The target is a ribosomal protein eL8/eL30/eS12/Gadd45 domain-containing protein from Opisthokonta: MAKKKQVLEGISFKLPLAIKTGKYAVGYRQTLRLLRKNEVKYLVVAANFPSVLRKKLEYYSALLGDLPLTIYSGNNNELAKLCEFKHRASVVSILDEGEADLLGIQG

The starting design is a 78-residue minibinder: GMSLEEVIEALEIFDPDFVELMKRYGKRNINPELLIEFLRDLMQNAEEIYKYDMTYADDEEYLEEMREQRLKNKKKKQ

A model of the two together, with the target as the first chain:
Amino acid sequence: MAKKKQVLEGISFKLPLAIKTGKYAVGYRQTLRLLRKNEVKYLVVAANFPSVLRKKLEYYSALLGDLPLTIYSGNNNELAKLCEFKHRASVVSILDEGEADLLGIQG
Amino acid sequence: GMSLEEVIEALEIFDPDFVELMKRYGKRNINPELLIEFLRDLMQNAEEIYKYDMTYADDEEYLEEMREQRLKNKKKKQ
């Protein structure tokens, strides 16, 4: 019953929608570059993403106004499958949520 | 403990990009406790963070992400 919560159901539905209708980037290094430009609106990380790197992203997020960051319940293979990527994805950054309401997950 | 100035000087050694962004973005000074915590994490994990920053742990994933992003940027033209 892990998917009953609004938060979990929301990201599993909303993230693919944001990718189809909005703008995104994949990867830790690309995400850092975009954070330095203050272009990131939402962050999603896989469950197996190293916590030391996730904390670094959280410090950047706090600096930039407490950007939302969600830890997806699946690993990098499962996150990639959710987004229909051909390769593993440990970090997905959203620059434009398109038709998805990702902020609804936060509040 | 360390003064705020000392914390920022140390942070600049471990993550100069963060400090540059902090100076530029400067709204409502970041909580000093956050900066101390970040510095502590950087110091405790310096070698591991350095390794990841220099080499992506999933090189295949990183290379494919870069290739796909370049293709997407090209198609996005206008």

The binder's helix 2 lies against target R36, Y60, L63 and L64, while helix 3 runs past target Y59, K56 and V52 toward Y28 and R29. All structures and binding outcomes here are computed, not measured.

Q: What happens to predicted binding if we go with L21I?

A: Very little. Isoleucine in helix 2 touches target R36, Y60, L63 and L64, just as leucine does. The starting sequence remains the working design.

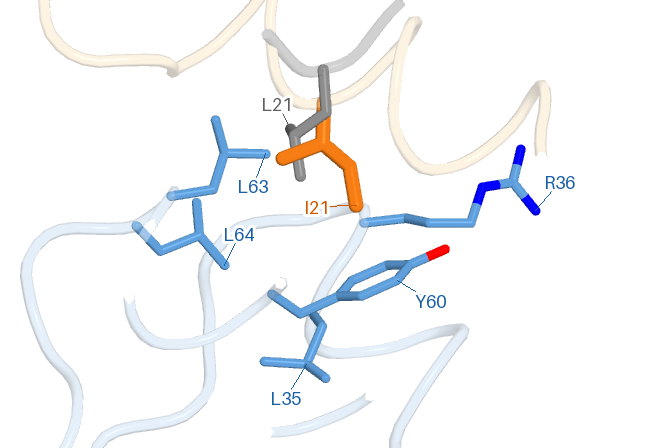
L21I near target R36, Y60, L63 and L64, with the old side chain gray, the new orange and target residues blue. The close-ups each come from a single predicted structure, whose polar contacts are dashed; the text follows the consensus of the predictions, so the two can differ.

Q: Is modelled binding impaired by L34A, E48F, E61Q and E65L together?

A: No, it is preserved. In helix 3, A34 gives up most of leucine's contact with target Y59 and A62, while F48 extends beyond target V52 to P50 and L53. The two helix 4 positions contribute little contact. The binder shifts, and gains may offset losses. We keep none of them.

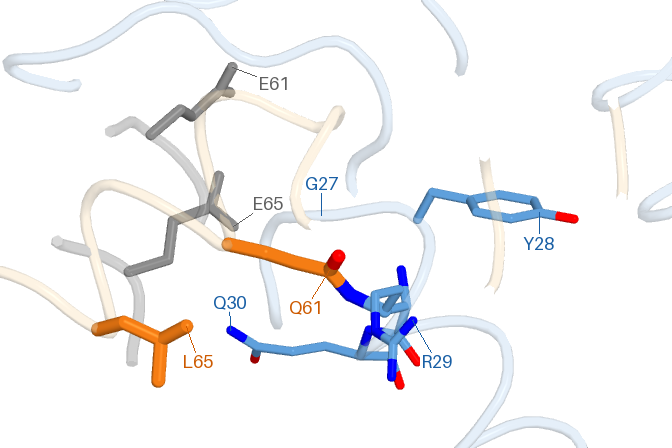
E61Q and E65L near target Y28, R29 and Q30, with the old binder overlaid on the new pose.

Q: How would you rate K72R for predicted binding?

A: Neutral, most likely. Neither side chain at this helix 4 position makes lasting contact with the target, so K72 stays.

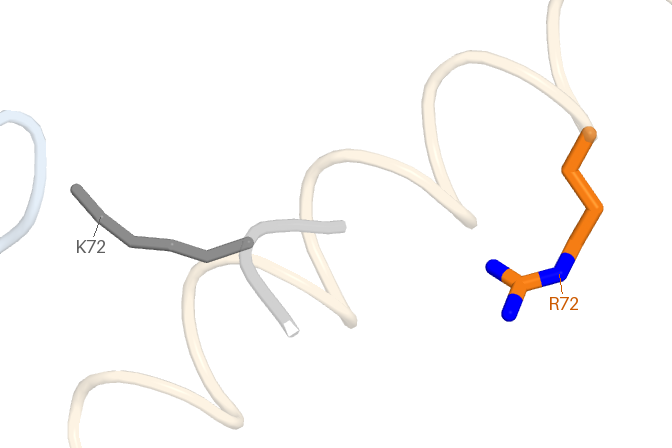
K72R, with no target residue close enough to draw.

Q: How does Y56R alter modelled recognition of the target?

A: Recognition is essentially unchanged. This loop position trades packing on target Y28 for packing on R29, bringing two positive charges together. A new hydrogen bond from binder D58 to target S90 may compensate. Tyrosine stays.

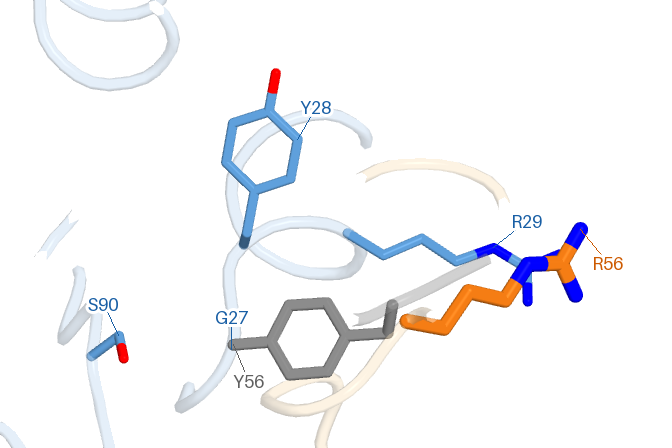
Y56R near target Y28, R29 and S90.

Q: Would L21H be predicted to mature affinity?

A: No, predicted affinity stays flat. Histidine loses target R36 but still contacts Y60, L63 and L64, adding a hydrogen bond to the Y60 backbone. The position seems tolerant, and we keep leucine.

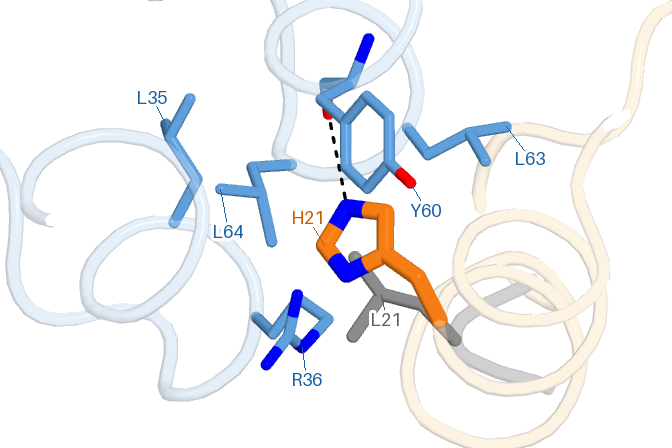
L21H near target R36, Y60, L63 and L64.

Q: What happens to computed binding with F38A?

A: It is predicted to weaken. The helix 3 phenylalanine lies against target K56 and Y59, whereas alanine reaches only Y59. The binder moves, and its E37 and D41 lose contact with target Y59. The ring's bulk probably helps seat this helix, so it stays.

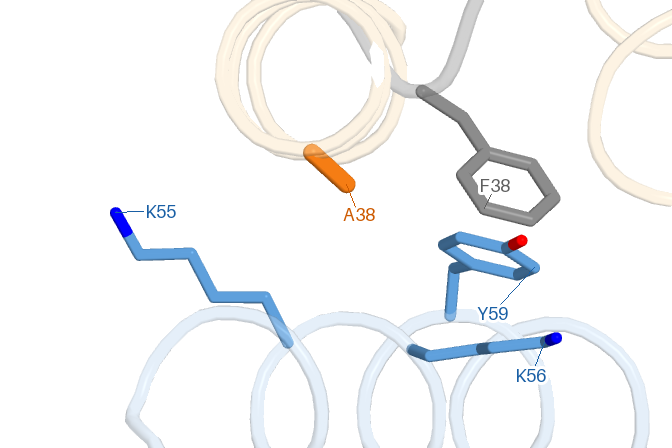
F38A near target K55, K56 and Y59.

Q: Does the model find binding impaired by E37R?

A: No, it holds steady. Arginine in helix 3 still packs against target Y59 and adds a hydrogen bond involving backbone, while binder D41 loses its salt bridge to target K55. Either charge appears acceptable, and E37 remains.

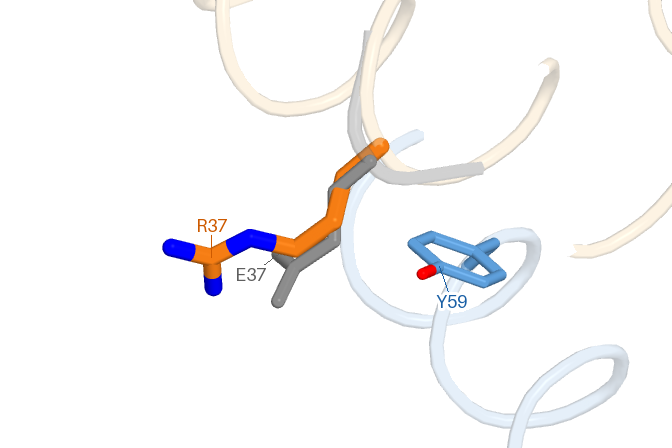
E37R beside target Y59.

Q: How should we rate Y56N for modelled binding?

A: Probably neutral. The shorter asparagine loses target Y28 and finds no other partner. As with arginine, this suggests the ring contributes little in this pose. We leave the mutation behind.

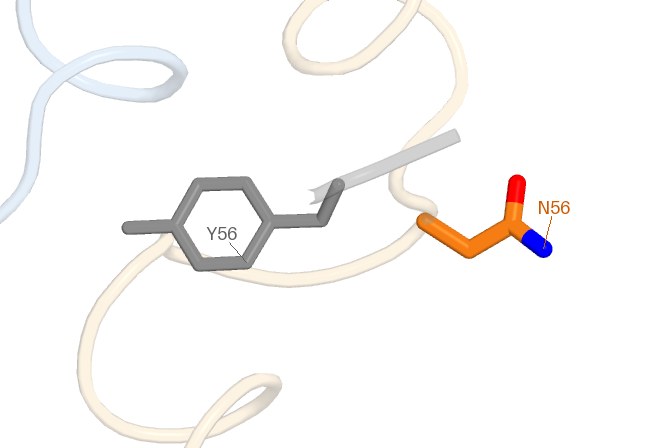
Y56N, with no target residue close enough to draw.

Q: How does E60K alter recognition in the prediction?

A: It makes no real difference. Neither residue at this helix 4 position engages the target steadily, although binder Y62 and E65 now touch target H87. The working design is unchanged.

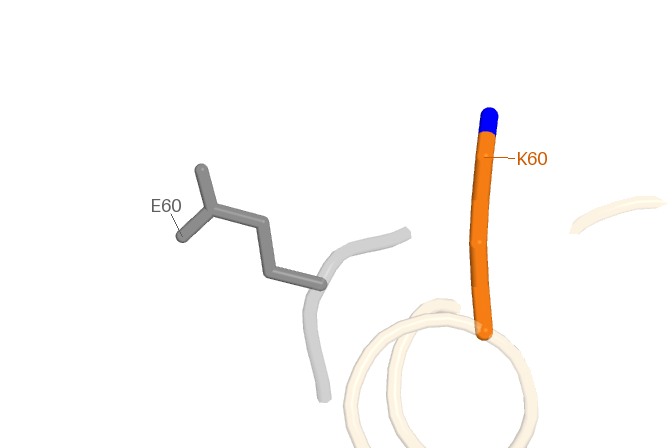
E60K, with no target residue close enough to draw.

Q: Would M22L count as affinity-maturing in the model?

A: Yes, predicted affinity rises. Both residues in helix 2 contact target L63, but the pose changes. Binder N29 gains a hydrogen bond to that residue's backbone, and binder F38 reaches target A62, while some helix 3 contacts with target Y59 and K56 disappear. Branched, less flexible leucine may settle the helix differently. M22L enters the working design.

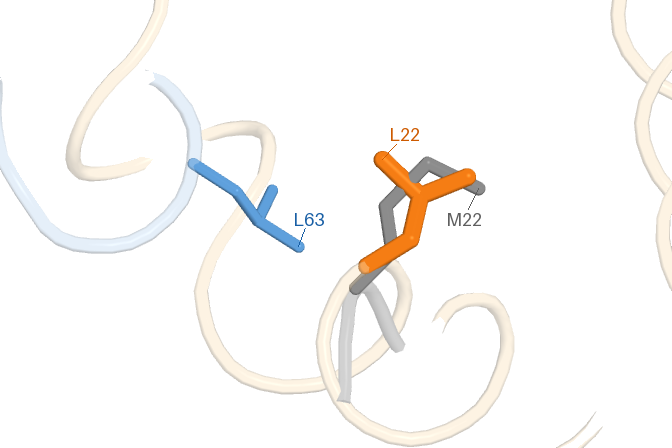
M22L beside target L63.

Q: What happens to predicted binding if we choose D53E?

A: It stays about level. In the current pose, this helix 3 aspartate forms salt bridges with target R29 and K56. The longer glutamate keeps K56, loses R29 and hydrogen-bonds to target Y28 as the binder shifts. This looks like an even trade, and D53 stays.

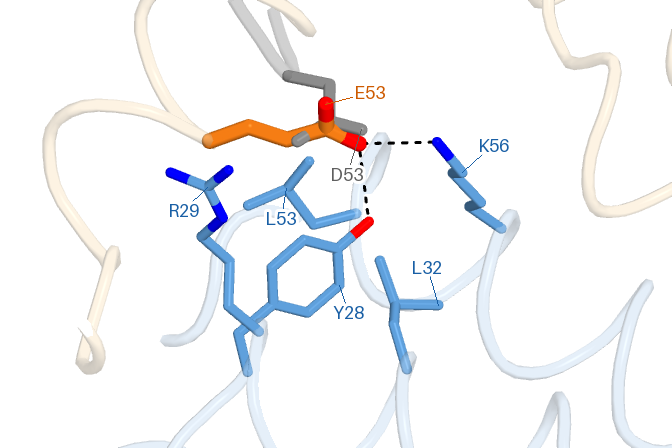
D53E near target Y28, R29, L53 and K56.

Q: Is computed binding impaired by N31S, D41F, Y52F and D59E together?

A: Not at all; it is predicted to strengthen. In helix 3, F41 replaces hydrogen bonds to target Y59 with packing across V52, K55, K56 and Y59, plausibly because the lysines' hydrocarbon stems suit a ring. Binder F52 keeps target L53 and exchanges V52 for Y28 and R29.

In helix 4, position 59 leaves target R88 and S90 for G27, Y28 and F49, hydrogen-bonding to the Y28 backbone. Loop position 31 has no stable contact either way. The pose shifts, and no single mutation can take the credit. All four join the working design.

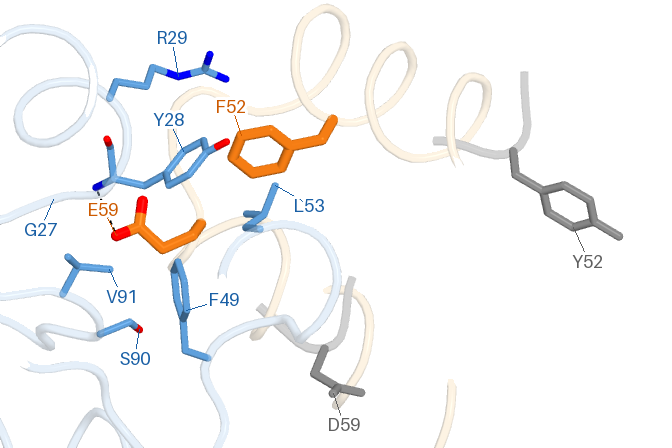
D59E and Y52F near target Y28, R29, F49, L53 and S90, with the old binder overlaid on the new pose.

Q: How does F52V rate for predicted binding?

A: Harmful, most likely. Valine contacts target P50 and L53 but misses Y28 and R29. The binder shifts, and its Y56 and A57 lose backbone hydrogen bonds with target R29. Valine is probably too short to bridge this patch, so F52 stays.

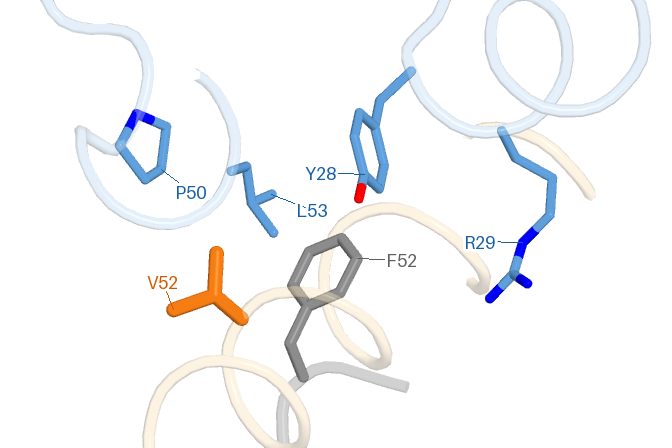
F52V near target Y28, R29, P50 and L53.

Q: How does F52M alter the way the modelled binder recognises the target?

A: Recognition worsens. Methionine also settles on target P50 and L53. The same hydrogen bonds go, along with binder D53's salt bridge to target R29. Hydrophobic length alone seems unable to replace a flat ring, and we keep phenylalanine.

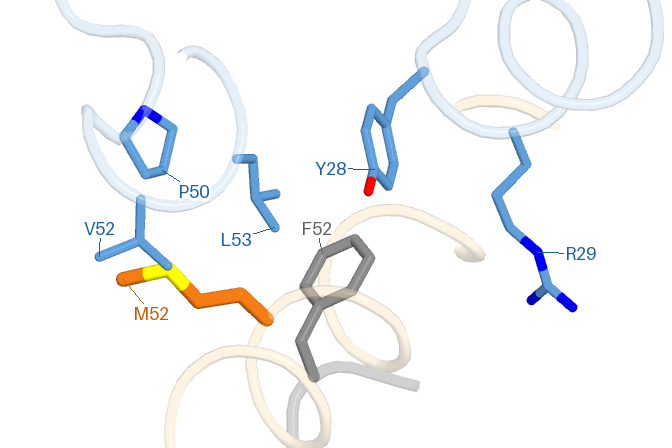
F52M near target Y28, R29, P50 and L53.

Q: Would F41W, F52W, E59A and L63F together be expected to mature affinity?

A: No, they erode predicted affinity. Binder W41 retains all four of phenylalanine's partners, but W52 leaves target Y28 and R29 for P50. In helix 4, A59 loses target G27, Y28 and F49, and F63 loses target N48 and P50. These losses plausibly add up, though we cannot apportion them. The set is dropped.

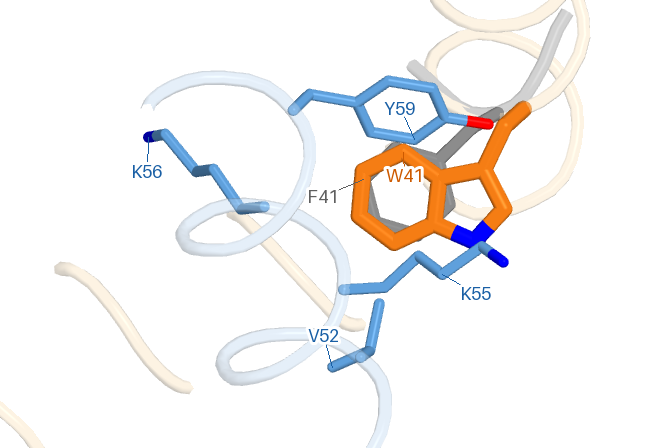
F41W near target V52, K55, K56 and Y59.

Q: What happens to modelled binding with Y62M?

A: It gets weaker. This helix 4 tyrosine rests on target P50, a good partner for an aromatic ring, while methionine finds no steady contact. The pose moves, binder F52 slips from target Y28 toward P50, and two polar links to target R29 break. The tyrosine may brace this end of the interface, and it stays.

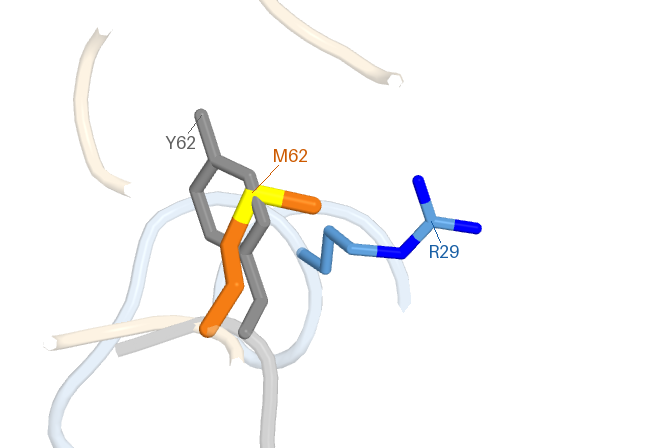
Y62M near target R29, with the old binder overlaid on the new pose.

Q: Is predicted binding impaired by L21I, L34K, D53E and E59D together?

A: No, it is roughly maintained. Binder I21 keeps leucine's partners, K34 keeps target Y59 but loses A62, and E53 trades target R29 for Y28, L53 and K56. The shorter D59 only grazes target G27. Binder F52 also loses target Y28, so that contact is not always essential. A new salt bridge from binder E20 to target R36 may help compensate. We adopt none of these mutations.

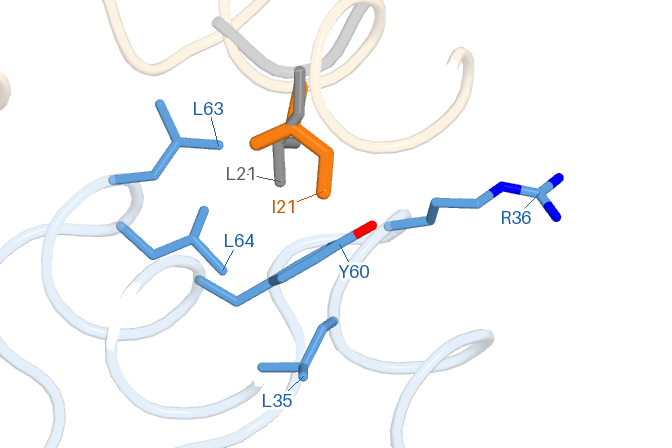
L21I near target R36, Y60, L63 and L64.

Q: How would you rate L22F for computed binding?

A: Neutral, most likely. The larger ring contacts only target L63, as leucine does, so its extra bulk finds no new partner. Leucine stays.

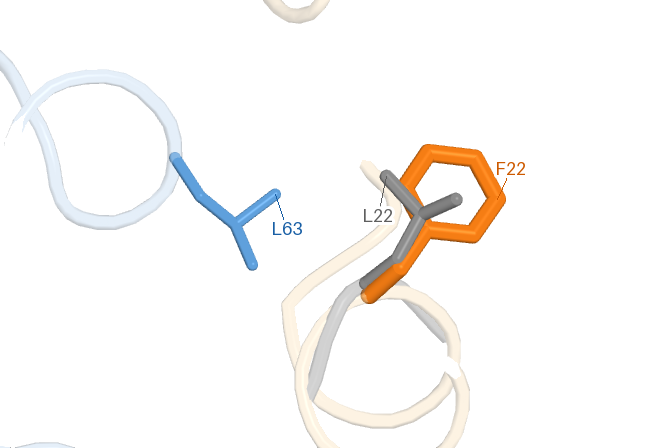
L22F beside target L63.

The best design comes from round 12, carries M22L, N31S, D41F, Y52F and D59E, and is predicted to bind better than the start, with a confidently modelled interface: GMSLEEVIEALEIFDPDFVELLKRYGKRNISPELLIEFLRFLMQNAEEIYKFDMTYADEEEYLEEMREQRLKNKKKKQ

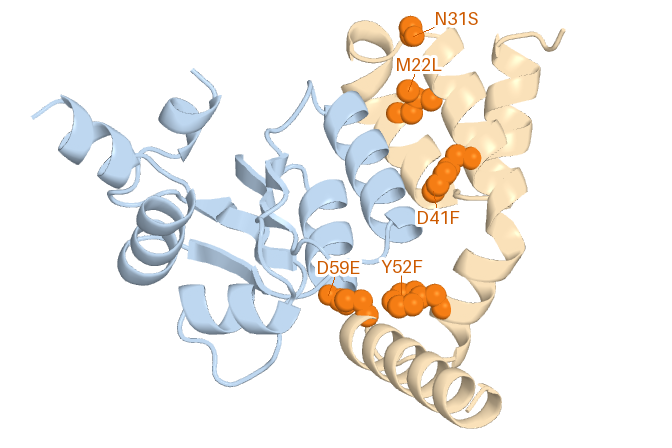
The final complex, with the target pale blue, the binder pale orange and side chains that differ from the start as orange spheres.

So what does this target want? The predictions favor a binder with nonpolar side chains along its helical face. Against target L63, binder position 22 does better with leucine than methionine, and phenylalanine is comparable to leucine. The clearest preferences are for aromatic rings: binder F38 against target Y59, F52 against target Y28, R29 and L53, and Y62 against target P50. Binder F41 covers target V52, K55, K56 and Y59, though its benefit is never isolated.

Around this core, the favored model pairs binder D15, D17, D53 and E64 with target K56, R36, R29 and R88, respectively, and places binder E59 and L63 against the target's loops. Binder positions 21, 37 and 53 tolerate the substitutions tried, as do 56, 60 and 72 in the starting design. The predictions argue against alanine at binder position 38, valine or methionine at 52 and methionine at 62, each of which removes a ring and disturbs contacts beyond its own.